# Designing a minibinder against an NlpC/P60 family protein

The target was an NlpC/P60 family protein from Roseibacillus, or possibly one domain of it.

Target sequence: MQTLFRFALVAGLLWAWISVSQAEGSSPLVTLLPSGKAQAAGHAPEMVKKAVAAGNKIVGKPYKWGGGHGVYEDTGYDCSGAASFLLREMGVMKGVRASKGFLTFGEAGEGEHLTIWVRTGHVFITVAGLRFDTHGEDAADGPHWTEEKRAKDKFQPRRLQRSSR

Starting binder sequence: MLNVKFASPEEKEDFYAMLRTYEAAEREGREEEALEELGEKYGLAFDEEYLLKQYRRWKRQRQ

In silico complex, binder last:
Amino acid sequence: MQTLFRFALVAGLLWAWISVSQAEGSSPLVTLLPSGKAQAAGHAPEMVKKAVAAGNKIVGKPYKWGGGHGVYEDTGYDCSGAASFLLREMGVMKGVRASKGFLTFGEAGEGEHLTIWVRTGHVFITVAGLRFDTHGEDAADGPHWTEEKRAKDKFQPRRLQRSSR
Amino acid sequence: MLNVKFASPEEKEDFYAMLRTYEAAEREGREEEALEELGEKYGLAFDEEYLLKQYRRWKRQRQ
């Protein structure tokens, strides 16, 4: 009797606590897989799914100086070539831009789910908080997804125009 | 020699010219000015962060 009451009370409280915590926490829209690919949640917005699918096509390709500027799909990419590929593959940009060219892309400010982070000398993209970049990791010199944050204070945020969709 | 992939032989020549230009500027304490000028001159594919990463490797190999 006494043992059954104790377990029932603890189990009930744990259930309520777990349910409340899960209900209040936001579900991640994007996760990083051990393969280096990203995965969009089934409930993610379509633009997030498109961005993840686009980036996954070139994850793991090497860094290449000038890569991704002369051909639609290349054997290697630099920072702006990789960013251009992602946005082109999503259908929200035409052609290719150098890093400087992204300073006038779309609208100023952070996007709800996708932000292009640009300065004259570098460009990277965040998709639902996951970073798509060619810089930072030894084994991933070239386009990759990473959970490692980087300082953004020298970068200007750009977001997609609603009309470009 | 650096282990860098290049889109063309011209871009390889340009890349090493950028390294030499930056080295000369570094000796004179003009690093920021040089990077701005290089970005202006080579702007289509200029990736400053990669250039500087490779510059440090290039200098180490020559010691």

All structures and outcomes were computed rather than measured by experiment.

## Step 1: E11->D/Y50->S/L51->Q

Against the starting design, E11->D/Y50->S/L51->Q lost heavily on predicted binding. In the binder's third helix, Y50 had rested against target Y63 and W65, and L51 against target W65, while E11 in its first helix had only grazed the surface. The variant could not be placed reliably. Exchanging two hydrophobic side chains for polar ones plausibly removed cover from the target's aromatic rings, although no single replacement could be blamed.

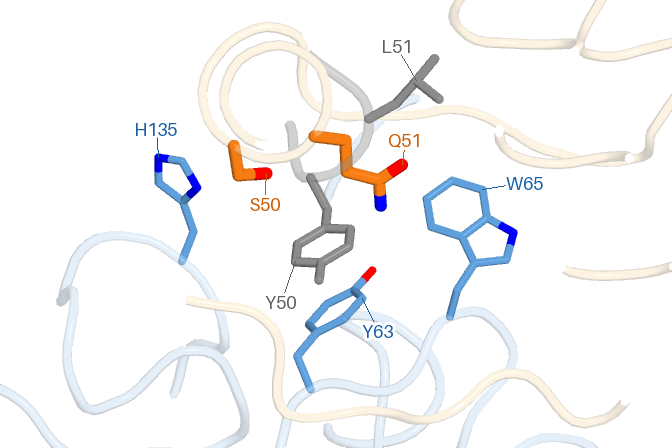
Y50->S/L51->Q is overlaid on the earlier pose, with old side chains in gray, new ones in orange and target Y63, W65 and H135 in blue. Only one of the repeated predictions is pictured each time, with dashes for its possible hydrogen bonds; the text follows the consensus of the predictions, so the two can differ.

## Step 2: V4->A/F15->L/E49->R

The computed binding verdict on V4->A/F15->L/E49->R was much worse. Binder V4 had made no lasting contact, but F15 in the first helix had leaned on target W65, and binder E49 had formed salt bridges with target R119 and R150. No dependable pose emerged. An arginine facing those two arginines may have been repelled, and the smaller leucine may have covered the tryptophan less well.

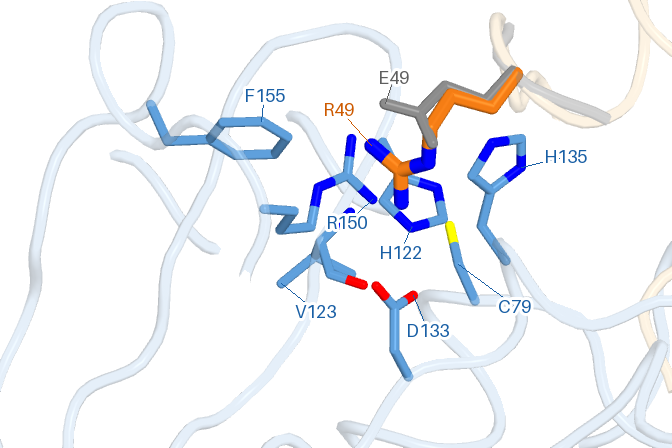
E49->R is overlaid on the earlier pose, near target H122, H135, R150 and F155.

## Step 3: A45->P

The outcome of A45->P was a gain in predicted binding, and the variant became the working design. In this binder loop, alanine had only brushed target W65, G66, H69 and D78. Proline settled against target W65 and G66, while neighbouring binder F46 gave up its packing on that tryptophan. The proline ring probably offered a compact nonpolar surface while stiffening the loop.

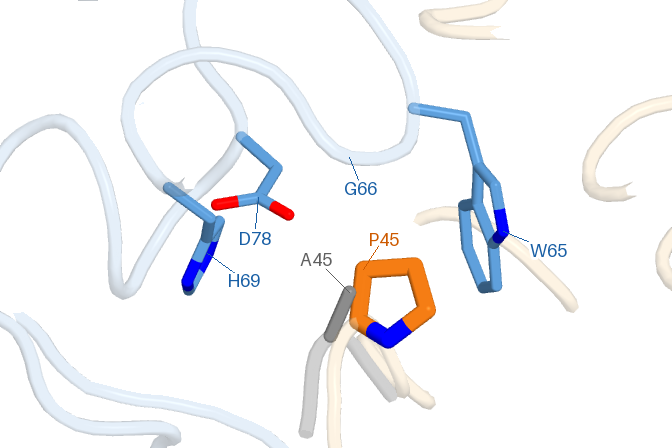
A45->P is shown with target W65, G66, H69 and D78.

## Step 4: P45->L/F46->L/Y50->H

The P45->L/F46->L/Y50->H variant's predicted affinity sank far below that of the working design. Binder P45 had lain against target W65 and G66, and binder Y50 against target Y63, W65 and D141, whereas binder F46 had made only glancing contacts. The new complex was too uncertain to interpret. A looser loop, a smaller and more polar ring at position 50, or both could have been responsible.

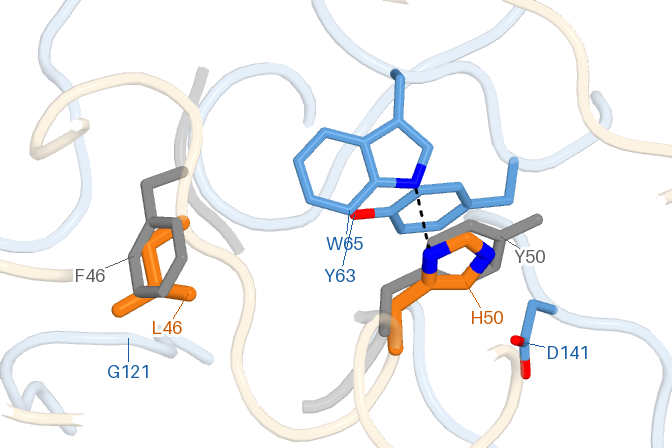
F46->L/Y50->H is shown with target Y63, W65, G121 and D141.

## Step 5: K5->Q

Against the working design, K5->Q lost on predicted binding. At this binder loop position, both lysine and glutamine lay against target P62 and K64 and made a backbone hydrogen bond with target W65. The unchanged contacts did not explain the loss.

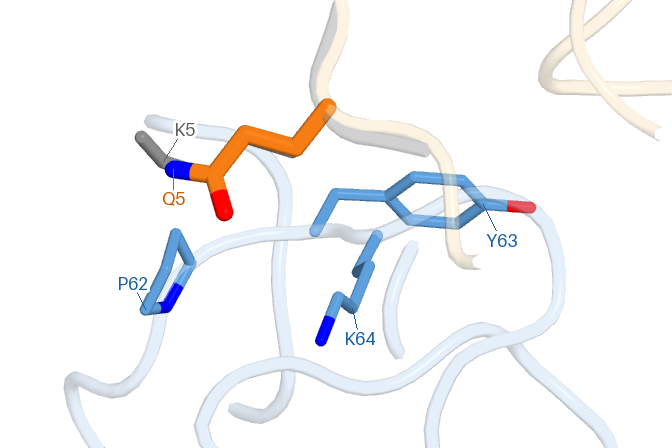
K5->Q is shown with target P62, Y63 and K64.

## Step 6: G43->P

With G43->P in the binder, computed binding improved, and the replacement was carried forward. This loop residue only skimmed target A98 before and after, so no new contact accounted for the gain. Because glycine is very flexible and proline restricts the backbone, the replacement may have held the loop closer to its bound shape.

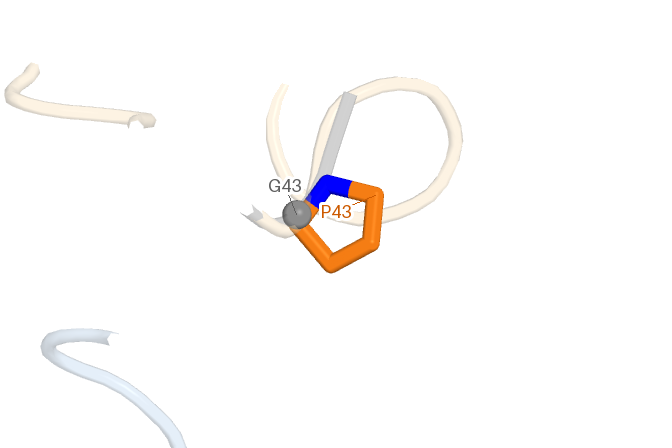
G43->P is shown with no target residue near enough to be drawn.

## Step 7: L44->I

The outcome of L44->I was no real change in predicted binding, and leucine stayed. In the same binder loop, leucine had pressed against target A98, whereas isoleucine only lightly touched target H69 and A98. The position apparently tolerated a differently branched hydrophobic side chain of the same size.

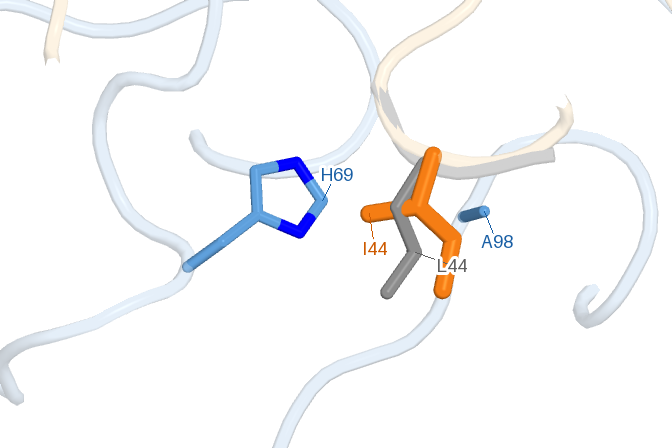
L44->I is shown with target H69 and A98.

## Step 8: V4->K

The V4->K variant's modelled affinity fell far below that of the working design. Neither residue at this binder loop position held a lasting contact with the target, so the contacts left the drop unexplained. One possibility was that replacing a beta-branched residue with a long, charged one unsettled the adjoining stretch, whose backbone bonded to target W65.

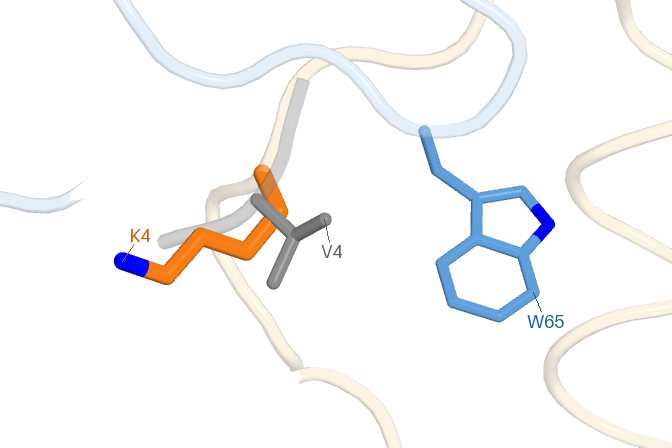
V4->K is shown with target W65.

## Step 9: K5->I/E11->Y/E49->Y

Against the working design, K5->I/E11->Y/E49->Y won on predicted binding, and all three replacements were kept. Binder I5 preserved the lysine's contacts with target P62, K64 and W65. In the binder's first helix, Y11 packed against target W65 and G66, which glutamate had scarcely reached.

In its third helix, E49 had rested on target H122 and H135 and formed a salt bridge with target R150. Tyrosine gave up that bridge but lay against all three residues and target F155 as well. An aromatic ring can pack well against both other rings and arginine, so broader contact may have outweighed the lost charge pair. The share of each replacement remained unknown.

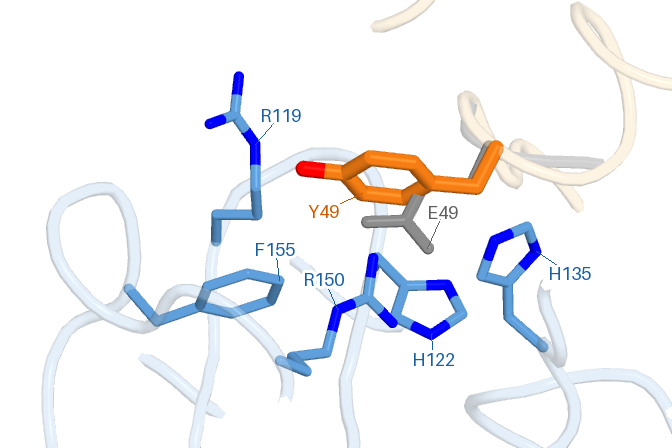
E49->Y is shown with target R119, H122, H135, R150 and F155.

## Step 10: F6->L

With F6->L in the binder, predicted binding worsened sharply. The phenylalanine had rested on target W65 from the binder's N-terminal loop, and the variant had no trustworthy pose. Since leucine is also hydrophobic, this single replacement suggested that the size or flat face of the aromatic ring mattered.

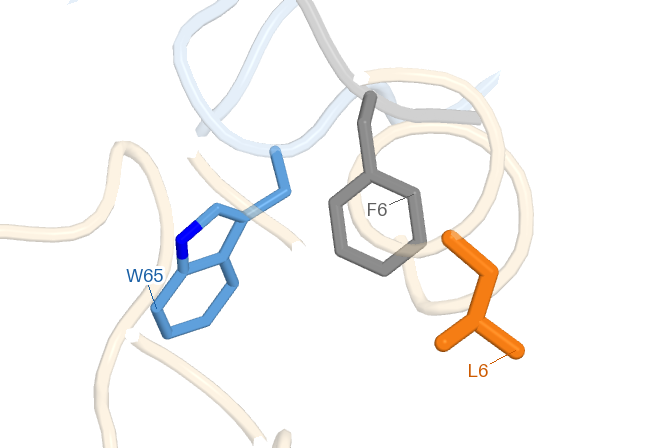
F6->L is overlaid on the earlier pose beside target W65.

## Step 11: F15->V/E32->I/Y50->L

The outcome of F15->V/E32->I/Y50->L was a large loss of computed binding. Binder F15 and Y50 had both contacted target W65, with the tyrosine also meeting target Y63 and D141. E32, in the binder's second helix, had hardly reached target K154. The variant's placement was uncertain. Removing two aromatic rings from around the tryptophan was a plausible cause, though neither replacement was tested alone.

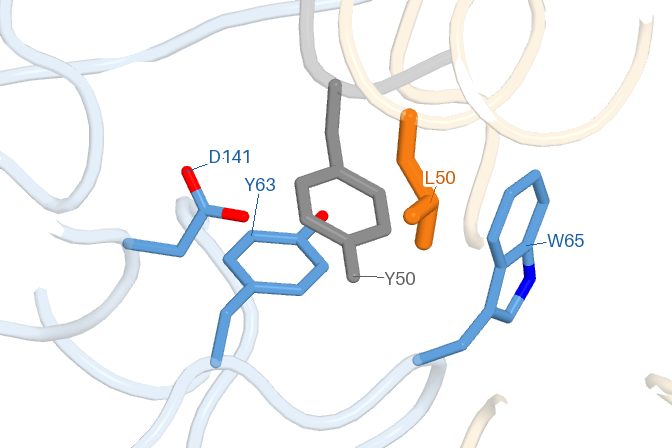
Y50->L is shown with target Y63, W65 and D141.

## Step 12: K53->R

The K53->R variant's predicted affinity stayed about level with that of the working design, and lysine was retained. From the binder's third helix, both residues formed a salt bridge with target D141 and a hydrogen bond to the backbone of target G136. Arginine also bonded to the backbone of target A139. Elsewhere, binder A7 gained contact with target K64, and binder D47 a hydrogen bond to the backbone of target C79. These additions brought no clear benefit, perhaps because either positive side chain already supplied the useful interaction.

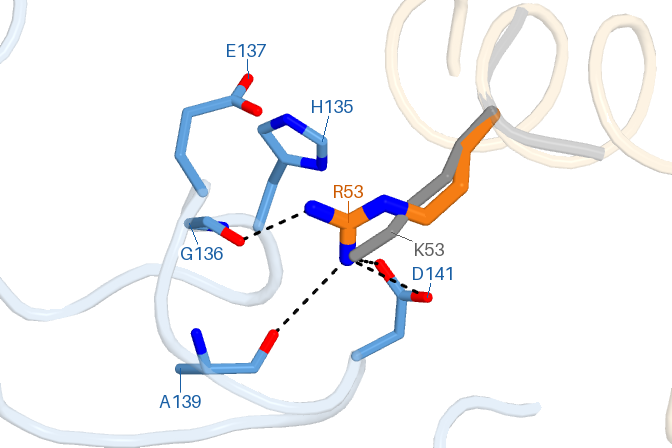
K53->R is shown with target H135, G136, E137, A139 and D141.

## Step 13: Y50->K

Against the working design, Y50->K lost by a wide margin on predicted binding. The binder's tyrosine had spanned target Y63, W65 and D141, and with lysine no reliable arrangement was found. Lysine could in principle pair with the aspartate, but it has no ring to lay against the two aromatics. This isolated replacement supported the inference that losing binder Y50 had contributed in steps 1, 4 and 11.

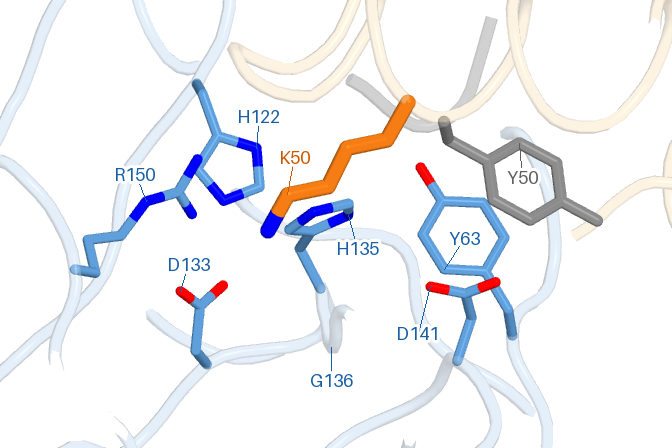
Y50->K is overlaid on the earlier pose, near target Y63, H122, H135 and D141.

## Step 14: A7->V

The modelled binding verdict on A7->V was far worse. In the binder's N-terminal loop, alanine had made a backbone hydrogen bond with target W65 and fitted against target G66. Valine leaned on the tryptophan instead, and the hydrogen bonding to its backbone passed to binder F6 and S8. Binder I5 lost its hold on target P62, K64 and W65. The branched side chain was probably too bulky here and pushed the loop out of register.

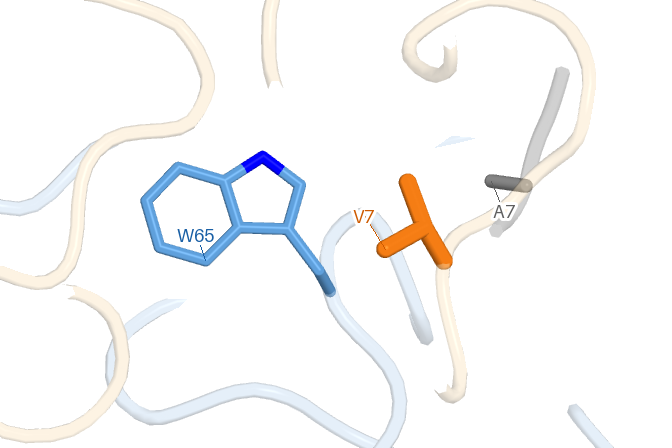
A7->V is shown beside target W65, with the old binder overlaid on the new pose.

## Step 15: P45->S

The outcome of P45->S was a steep loss of predicted binding. Where proline had fitted against target W65 and G66, serine only brushed the tryptophan, and the binder shifted. Binder L44 came away from target A98, and binder D47 lost its hydrogen bond and packing with target Y63. New contacts from binder E48, Y50 and Q54 to target H122, H135 and D138, respectively, did not compensate. Having outperformed both alanine and serine, proline appeared to help position the whole loop.

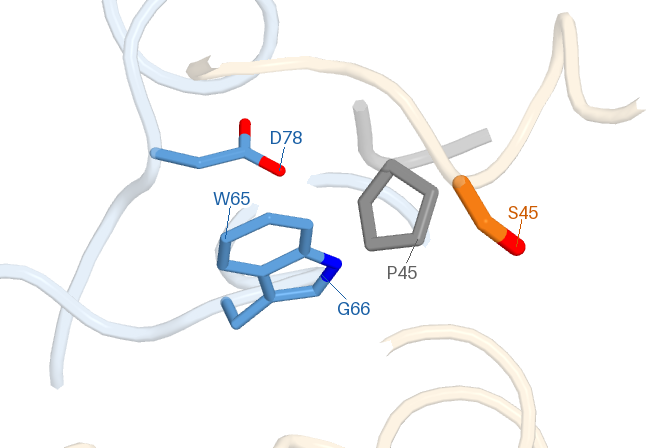
P45->S is shown with target W65, G66 and D78.

## Step 16: E48->Q

The E48->Q variant's computed affinity dropped far below that of the working design. At the start of the binder's third helix, glutamate had formed a salt bridge with target R119, along with packing and a backbone hydrogen bond at target G121. The variant could not be positioned with confidence. Glutamine has nearly the same shape but is neutral, which pointed to the negative charge as the important feature.

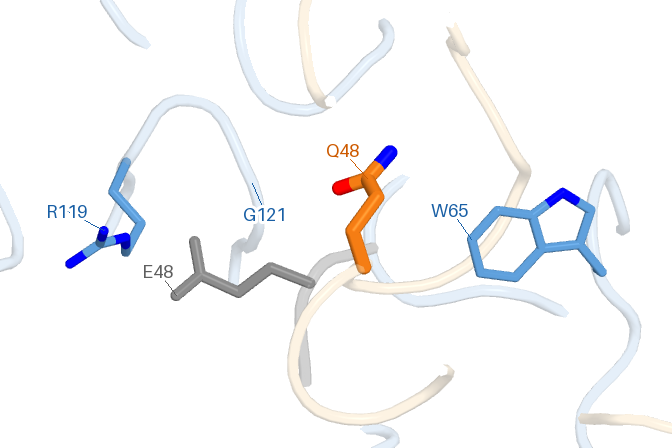
E48->Q is overlaid on the earlier pose, near target W65, R119 and G121.

## The final design

The best design came from step 9 and carried K5->I/E11->Y/G43->P/A45->P/E49->Y. Its predicted binding was far better than that of the start, and its interface was modelled with confidence.

Final binder sequence: MLNVIFASPEYKEDFYAMLRTYEAAEREGREEEALEELGEKYPLPFDEYYLLKQYRRWKRQRQ

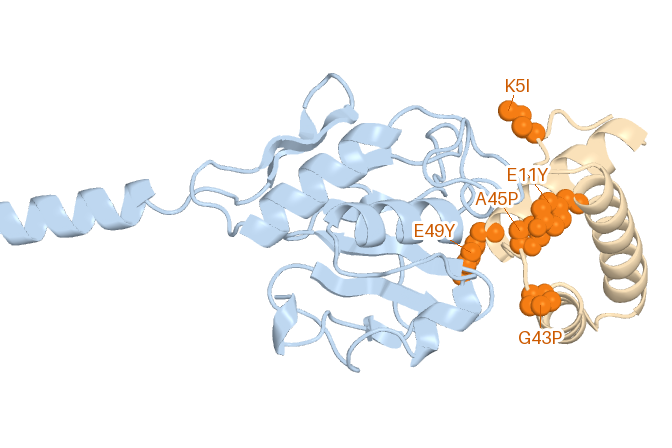
The whole final complex is shown with the target in pale blue, the binder in pale orange and side chains that differ from the start as orange spheres.

## What this target wanted from a binder

The predictions favored surrounding target W65 with aromatic and nonpolar side chains, supplied by binder F6, Y11, F15, M18, P45, Y50 and L51. Single replacements supported aromatic rings at binder positions 6 and 50, a small residue at 7, and prolines at 43 and 45. Tyrosines at 11 and 49 were favored as part of a group with isoleucine at 5.

Among polar contacts, the predictions favored a negative charge at binder position 48, facing target R119, and accepted lysine or arginine at 53, facing target D141. Binder D47 hydrogen-bonded to target Y63 and H122, and binder E40 paired with target K100, but neither was varied.

The binder changes to avoid, on these predictions, were removing rings at 6 or 50, enlarging A7 to valine, replacing P45 with serine, neutralizing E48, and introducing lysine at 4 or glutamine at 5.